# Tuning an antibody against a Pseudomonas CdiI protein

A surface that mixes charged and oily side chains poses an awkward chemical problem. A binder has to cover the oily ones while giving a partner to any charge it takes out of water. Here that surface belongs to a CdiI immunity protein domain-containing protein from Pseudomonas, and the binder is an antibody Fv.

Target: MKLPVLSHLLGCYFHQDWPEEYFDSAEALRNMLVDEPREMHVAGVREIDEVLGFNFSEKALEHLLVQEIGCFFAPDSEGLDYAGWLRKIREVLADGLPQC

Starting heavy and light variable domains: VH: EVQLVESGAEVKKPGSSVKVSCKASGGTFSDDAISWVRQAPGQGLEWMGGILFGYDAKNYAQKFQGRVTITADRSTSTVYMELSGLRSEDTAVYYCARLSILVLDYEDDLWGRGTLVTVSS VL: QSVLTQPPSASGTPGQRVTISCSGSSSINEFFPVYWYQQLPGTAPKLLIYRNDERPSGVPDRFSGSKSGTSASLAISGLRSEDEADYYCATLGNEGEFVVFGGGTKLTVL

Modelled complex:
Amino acid sequence: MKLPVLSHLLGCYFHQDWPEEYFDSAEALRNMLVDEPREMHVAGVREIDEVLGFNFSEKALEHLLVQEIGCFFAPDSEGLDYAGWLRKIREVLADGLPQC
Amino acid sequence: EVQLVESGAEVKKPGSSVKVSCKASGGTFSDDAISWVRQAPGQGLEWMGGILFGYDAKNYAQKFQGRVTITADRSTSTVYMELSGLRSEDTAVYYCARLSILVLDYEDDLWGRGTLVTVSS
Amino acid sequence: QSVLTQPPSASGTPGQRVTISCSGSSSINEFFPVYWYQQLPGTAPKLLIYRNDERPSGVPDRFSGSKSGTSASLAISGLRSEDEADYYCATLGNEGEFVVFGGGTKLTVL
């Protein structure tokens, strides 16, 4: 399954050494929103919706995101599974970060 | 050039099951999403479900949940759709298709010629 | 449960421009692309427009698509008798409905 936008967004902002670059996932997501154009946000939402629509098992979804995309964020660190975290990323790309 | 070759027409009795095959010819399925779409006589197109061929990943339309089973055989590059509990309103042409709407990297579809399934008493 | 609404029929004369609408307030939005299909009698559907406004190789440029707000449109310019067919819009569905087709429009060329 080819996911060029997710590979860019999740692979680049949550790469192997992402905690050396960002304080937390919120900072990584904020930089993603600011640095990437709206067209990339929209394309990312579409790719997430296709992934979620195929009903992957959590094990298959982990393989897709970690091994094929190169996303090194661990969703259980925030009490989420991979599907739940993808829904969070979708919401951020579509609507932006929640205001504090 | 890959073509989708479906199995031949079938006549079935109410309450029985039908299993339609869809084989890749001139190539193989890789990580493609293969869908089943049906069309009753004089009616519109209706998506039934699909399978992502290299993964344990399926989705069935809610209308068909519990009656449809889609499976794949990697060794023969074949996808199967089985519909159980057949009724007269299941009389339709059943297409297999690689829909580009479900595969972002494709700029065109592949469609089988369709398999007519007739359910009559 | 997504619904795409198309007029059941449309007509035009050779050489004219005809448009076919597709609307769905819960289905057509910024994120869900609209696709269009042509189905000639007795044949499988053929992809005519993908990703709102793009054409597969071999589809003439007199076929065009657009999307605005909660609706989409297929336009056929230079209408020909061979364009007499059924036309379907489609989009990605929400939640458990992966692909949604419109009800179809029967185009008659007078």

All structures and outcomes here are model predictions, unverified by experiment. Numbering is sequential along each chain, and binder residues are marked heavy or light. Each mutant is compared with the parent sequence, the best design so far.

## Heavy A57F

Problem: Heavy A57, in CDR-H2, rests against target F54 and F56. What would you anticipate for binding with A57F?

Solution: A large predicted decline, with no reliable pose. There is probably too little room for another ring.

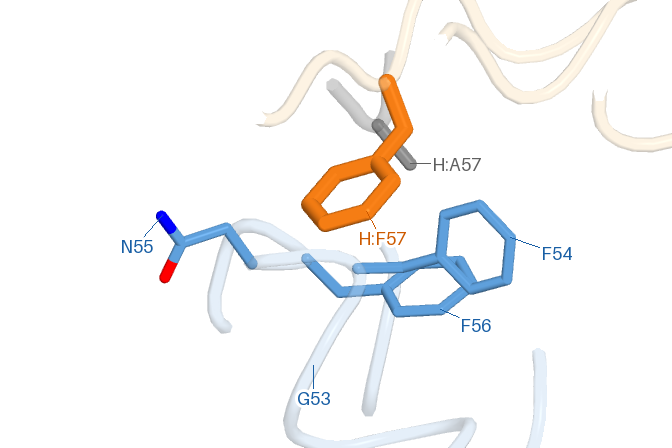
Heavy A57F laid onto the parent's pose near target F54 and F56, with the old side chain gray, the new one orange and target residues blue. Here and below, any dashes link polar atoms that lie close in one sampled model; the description keeps to bonds found in a majority of the models.

## Heavy V103P

Problem: Heavy V103, in CDR-H3, only grazes target E50. Is V103P harmful or helpful?

Solution: Neither, in the model. Proline grazes E50 too, and the loop apparently tolerates its rigidity.

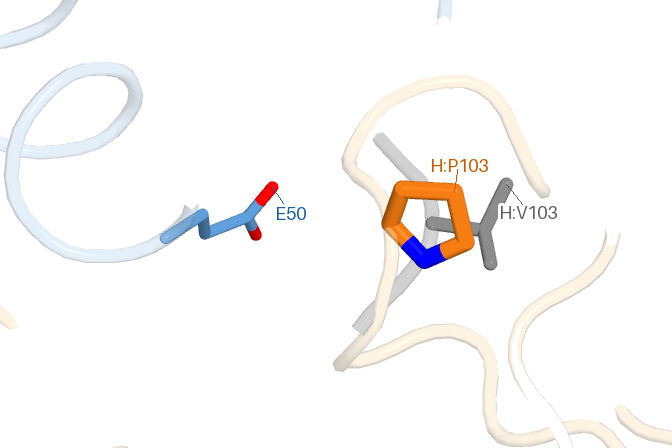
Heavy V103P beside target E50.

## Light E30H and F31L

Problem: In CDR-L1, light E30 forms a salt bridge with target R38 and touches V42, while light F31 covers target V42, V45 and A94. Do E30H and F31L leave binding intact?

Solution: No, predicted binding is badly impaired, and the pose becomes uncertain. Losing the charge, the ring or both could be responsible.

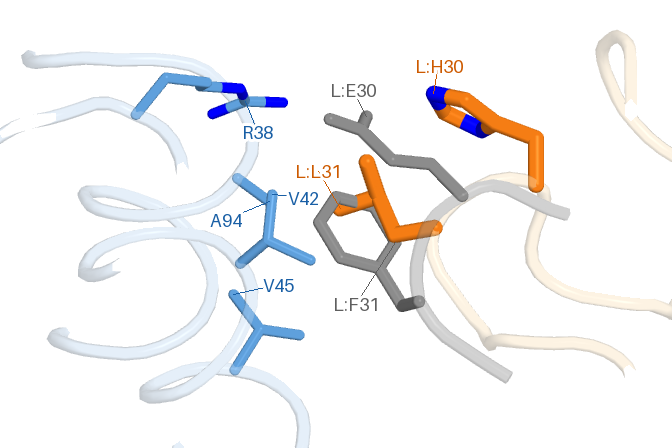
Light E30H and F31L with target R38, V42, V45 and A94.

## Heavy I51Y and L104F

Problem: Heavy I51, in CDR-H2, brushes target F54, and heavy L104, in CDR-H3, lies against target R46 and E47. Would I51Y with L104F bind more weakly or more strongly?

Solution: Much more weakly, the model predicts, and it finds no convincing pose. Either ring might crowd its surroundings.

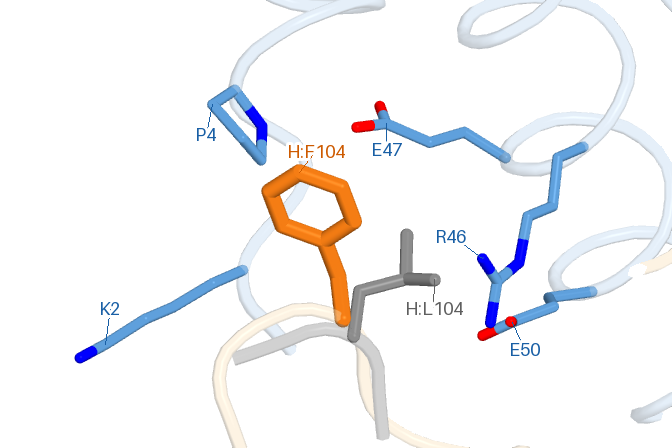
Heavy L104F laid onto the parent's pose near target R46, E47 and E50.

## Heavy L102A

Problem: Heavy L102, in CDR-H3, hardly reaches target E50. Is L102A affinity-enhancing, affinity-reducing or neutral?

Solution: Neutral, as computed. Alanine skims target E50 and F54. Heavy D105 gains a hydrogen bond to target K2's backbone, perhaps offsetting the lost contacts of heavy D31 with target M1 and light P33 with target R46.

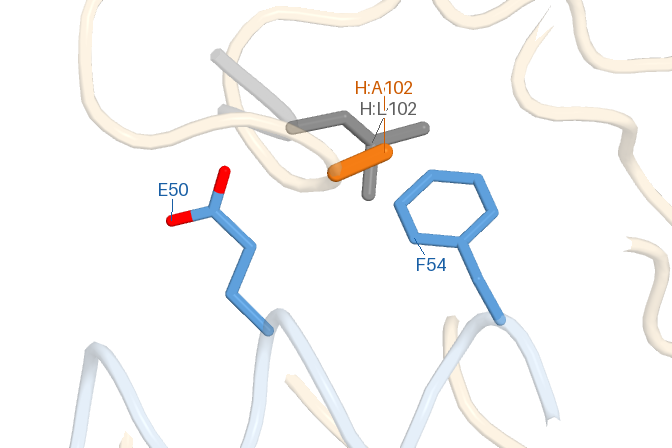
Heavy L102A with target E50 and F54.

## Heavy N59Q

Problem: Heavy N59, in CDR-H2, hydrogen-bonds to the backbone of target G53. What would you expect from N59Q?

Solution: Essentially no predicted change. Glutamine keeps the bond and leans on G53, so either amide seems to serve.

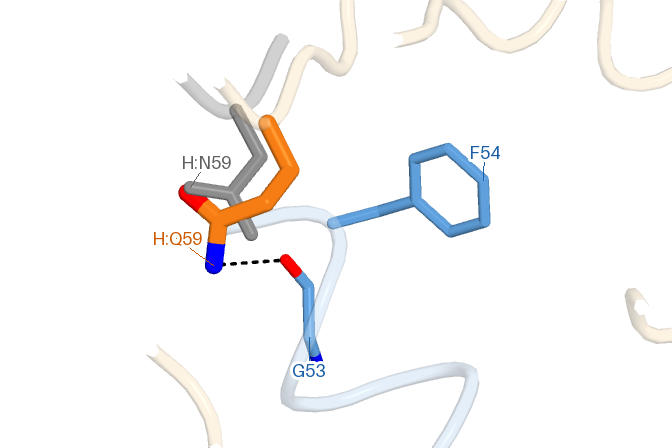
Heavy N59Q with target G53 and F54.

## Light L92I

Problem: Light L92, in CDR-L3, just brushes target R46. Does L92I harm or help?

Solution: It is roughly neutral in the model. Isoleucine makes no lasting target contact, but there was probably little to lose.

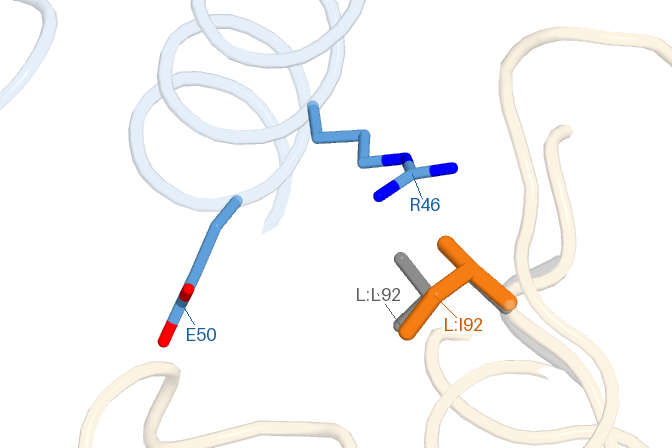
Light L92I near target R46 and E50.

## Heavy I51F and Y55N

Problem: In CDR-H2, heavy I51 grazes target F54, while heavy Y55 lies on target F56 and hydrogen-bonds to E68. Does binding survive I51F with Y55N?

Solution: No, the prediction is far worse, with no dependable pose. Asparagine probably cannot match tyrosine's surface and reach, though added bulk at heavy 51 may also matter.

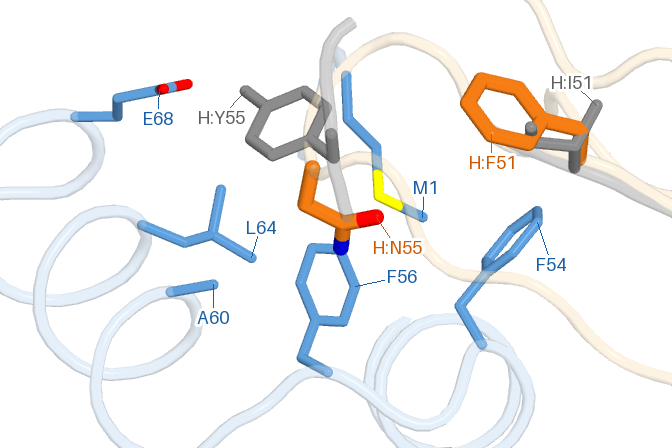
Heavy I51F and Y55N laid onto the parent's pose near target F54, F56 and E68.

## Heavy L104S and light F98E

Problem: Heavy L104 rests on target R46 and E47, and light F98, in CDR-L3, on target E50, G53 and F54. Would L104S with F98E bind more weakly or more strongly?

Solution: More strongly, by prediction, and this becomes the parent sequence. Serine hydrogen-bonds to target E50 through both side chain and backbone, while light E98 makes no consistent contact. Heavy D31 and V103 gain contacts with target M1. A hydroxyl plausibly suits this charged patch better than leucine, but neither change is tested alone.

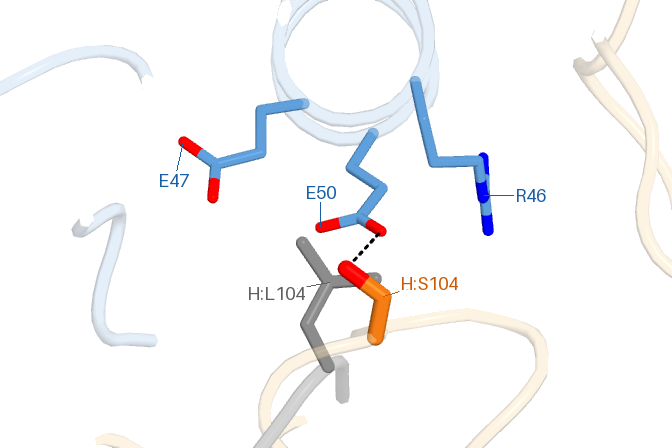
Heavy L104S with target R46, E47 and E50.

## Heavy A33S and light E30D

Problem: Heavy A33, in CDR-H1, sits against target F54, and light E30 pairs with target R38 and touches V42. How would you classify the effect of A33S with E30D on affinity?

Solution: Strongly affinity-reducing in the model, leaving the pose unresolved. Aspartate may fall short of R38, or serine's hydroxyl may sit poorly against F54.

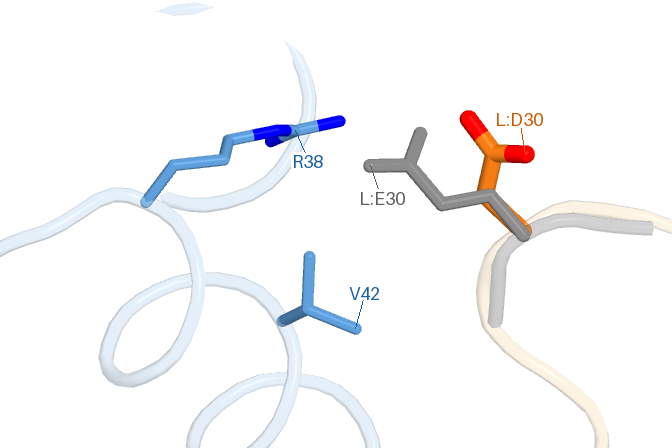
Light E30D with target R38 and V42.

## Heavy I51P and light L92W

Problem: Heavy I51 skims target F54, and light L92 now has no stable target contact. What do you anticipate from I51P with L92W?

Solution: A steep predicted decline, with no trustworthy pose. The old contacts don't explain it. Proline could distort the strand entering CDR-H2, or tryptophan could clash.

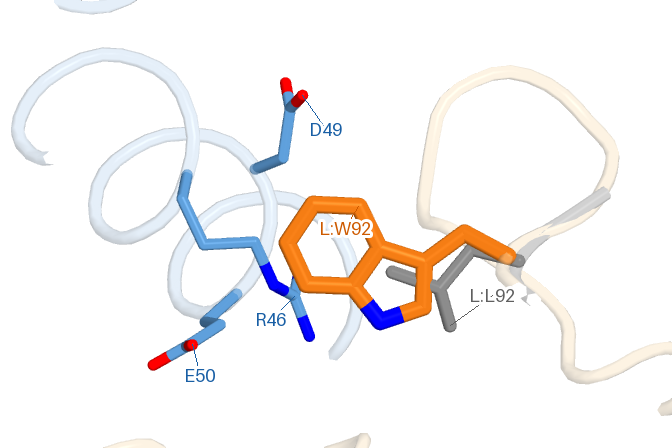
Light L92W laid onto the parent's pose near target R46, D49 and E50.

## Heavy A57E and D105L

Problem: Heavy A57 meets target F54 and F56, and heavy D105, in CDR-H3, lies against target K2. Are A57E and D105L harmful or helpful together?

Solution: Very harmful, says the model, which cannot place the binder reliably. Glutamate, like phenylalanine earlier, may overfill heavy 57, though leucine's share is unknown.

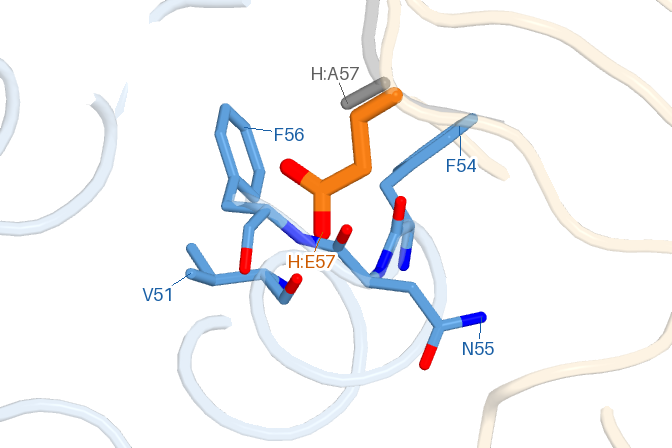
Heavy A57E laid onto the parent's pose near target F54 and F56.

## Heavy D105Y

Problem: Heavy D105 rests on target K2. Does D105Y leave binding intact?

Solution: Yes, and predicted binding improves, so the change is kept. Tyrosine covers target K2 and P4, although heavy D31 and V103 lose contacts with target M1. A broad ring against lysine's carbon chain and proline seems worth more than the negative charge.

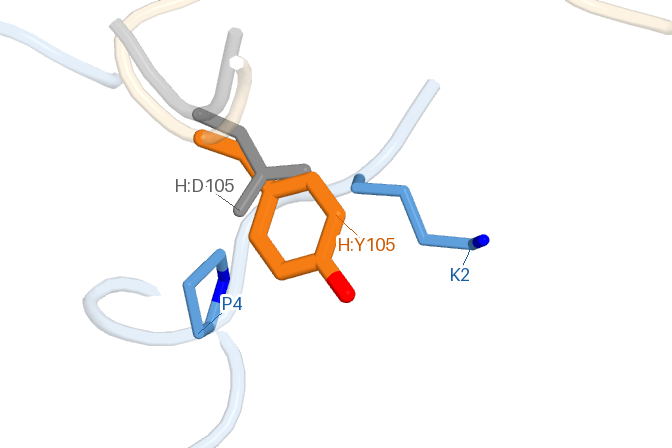
Heavy D105Y with target K2 and P4.

## Light F32H

Problem: Light F32, in CDR-L1, only brushes target D49 and R90. Would F32H weaken or strengthen binding?

Solution: Strengthen it, in the prediction, and the change joins the parent sequence. Histidine hydrogen-bonds to target D49, which phenylalanine's ring cannot do, and this likely helps. Heavy S104 also gains a bond to target R46, and light N94 to target R90, though light R51 comes near the like-charged R46.

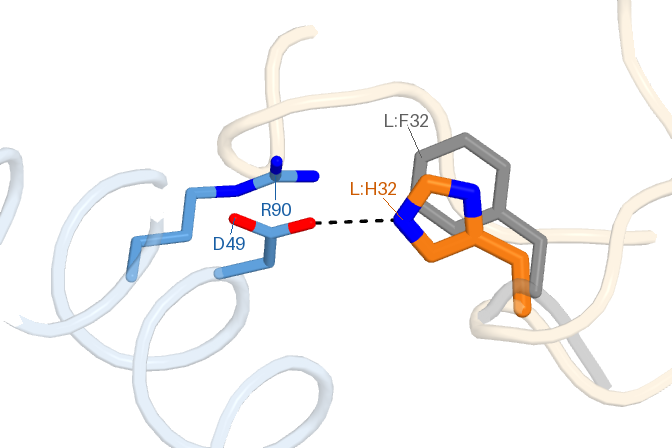
Light F32H with target D49 and R90.

## Light F31L

Problem: Light F31 spans target V42, V45 and A94. Is F31L alone affinity-enhancing, affinity-reducing or neutral?

Solution: Sharply affinity-reducing, as modelled. Leucine keeps only V45, and hydrogen bonds from other binder residues to target R46, D49 and R90 disappear. The ring probably anchors this side of the interface, so its loss might also explain the earlier result with light E30H.

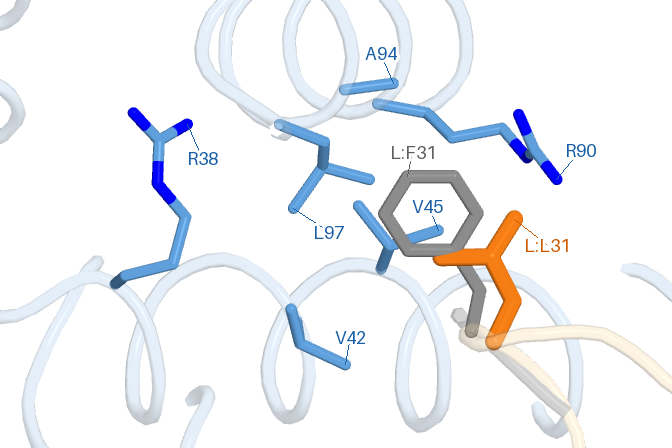
Light F31L with target V42, V45 and A94.

## Heavy S104D and Y105W

Problem: Heavy S104 hydrogen-bonds to target R46 and E50, and heavy Y105 covers target K2 and P4. What would you expect from S104D with Y105W?

Solution: A predicted decline. Aspartate keeps the backbone bond to E50 but loses the side-chain bonds and puts like charges together. Tryptophan trades P4 for target M1, while heavy L52 slips off M1 and heavy Y55 off target A60. Repulsion is a plausible cause, but it is not isolated.

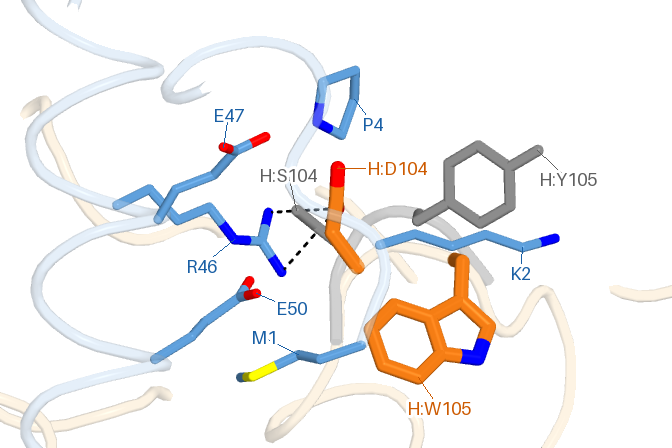
Heavy S104D and Y105W with target M1, K2, P4, R46 and E50.

## Heavy L52V and V103S

Problem: Heavy L52, in CDR-H2, nestles against target M1, F54 and F56, while heavy V103 skims target M1, K2 and E50. Do L52V and V103S harm or help?

Solution: They help in the model, and both are kept. Valine holds the same partners, and serine grazes K2 and E50. Heavy D31 regains its backbone bond with target M1, heavy Y106 bonds to target K2, and heavy N59 settles on target F54. Hydrogen bonds from heavy K58 to F54 and heavy N59 to target N55 are lost. Smaller side chains may let the loops reseat, but neither earns the credit alone.

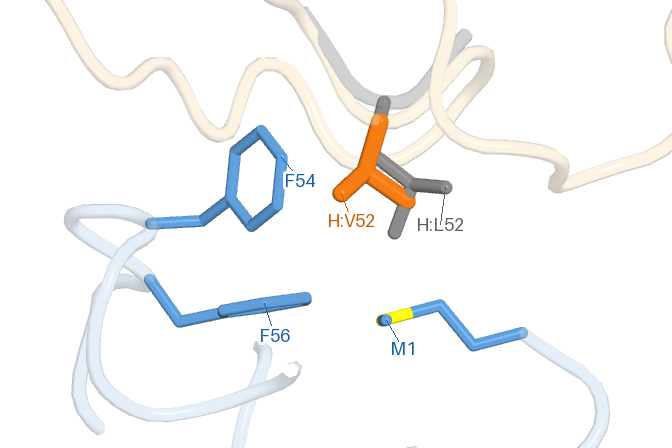
Heavy L52V with target M1, F54 and F56.

## What this target wants

The best design carries heavy L52V, V103S, L104S and D105Y with light F32H and F98E. It is predicted to bind far better than the start, in a confidently modelled pose.

Final sequence: VH: EVQLVESGAEVKKPGSSVKVSCKASGGTFSDDAISWVRQAPGQGLEWMGGIVFGYDAKNYAQKFQGRVTITADRSTSTVYMELSGLRSEDTAVYYCARLSILSSYYEDDLWGRGTLVTVSS VL: QSVLTQPPSASGTPGQRVTISCSGSSSINEFHPVYWYQQLPGTAPKLLIYRNDERPSGVPDRFSGSKSGTSASLAISGLRSEDEADYYCATLGNEGEEVVFGGGTKLTVL

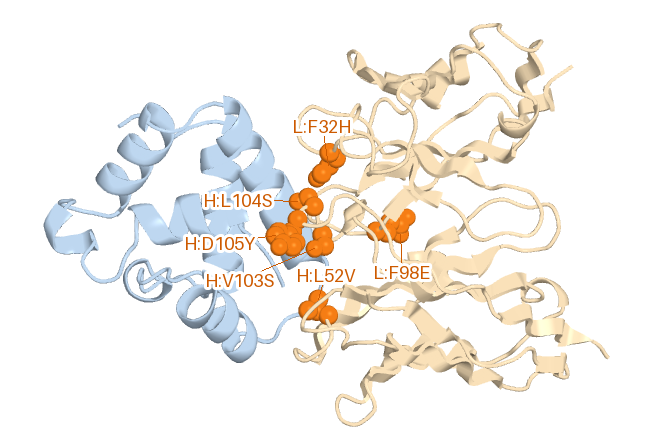
The final complex, with the target pale blue, the binder pale orange and side chains that differ from the start as orange spheres.

Around target F54 and F56, the predictions favor compact nonpolar side chains at heavy 33, 52 and 57. Beside them, heavy Y55 covers F56 and hydrogen-bonds to target H63 and E68, and an amide at heavy 59 holds the backbone of target G53.

They favor aromatic rings at light 31, over target V42, V45 and A94, and at heavy 105, where tyrosine covers target K2 and P4. The charged stretch of target R46, D49 and E50 appears to prefer hydrogen-bonding partners, namely histidine at light 32 and serine at heavy 104. Glutamates at light 30 and 95 supply salt bridges to target R38 and R87, respectively.

The clearest things to avoid are bulk at heavy 57 and loss of the ring at light 31. On the weaker evidence of paired changes, the predictions also discourage an acid at heavy 104 and replacing heavy I51, heavy Y55 or light E30.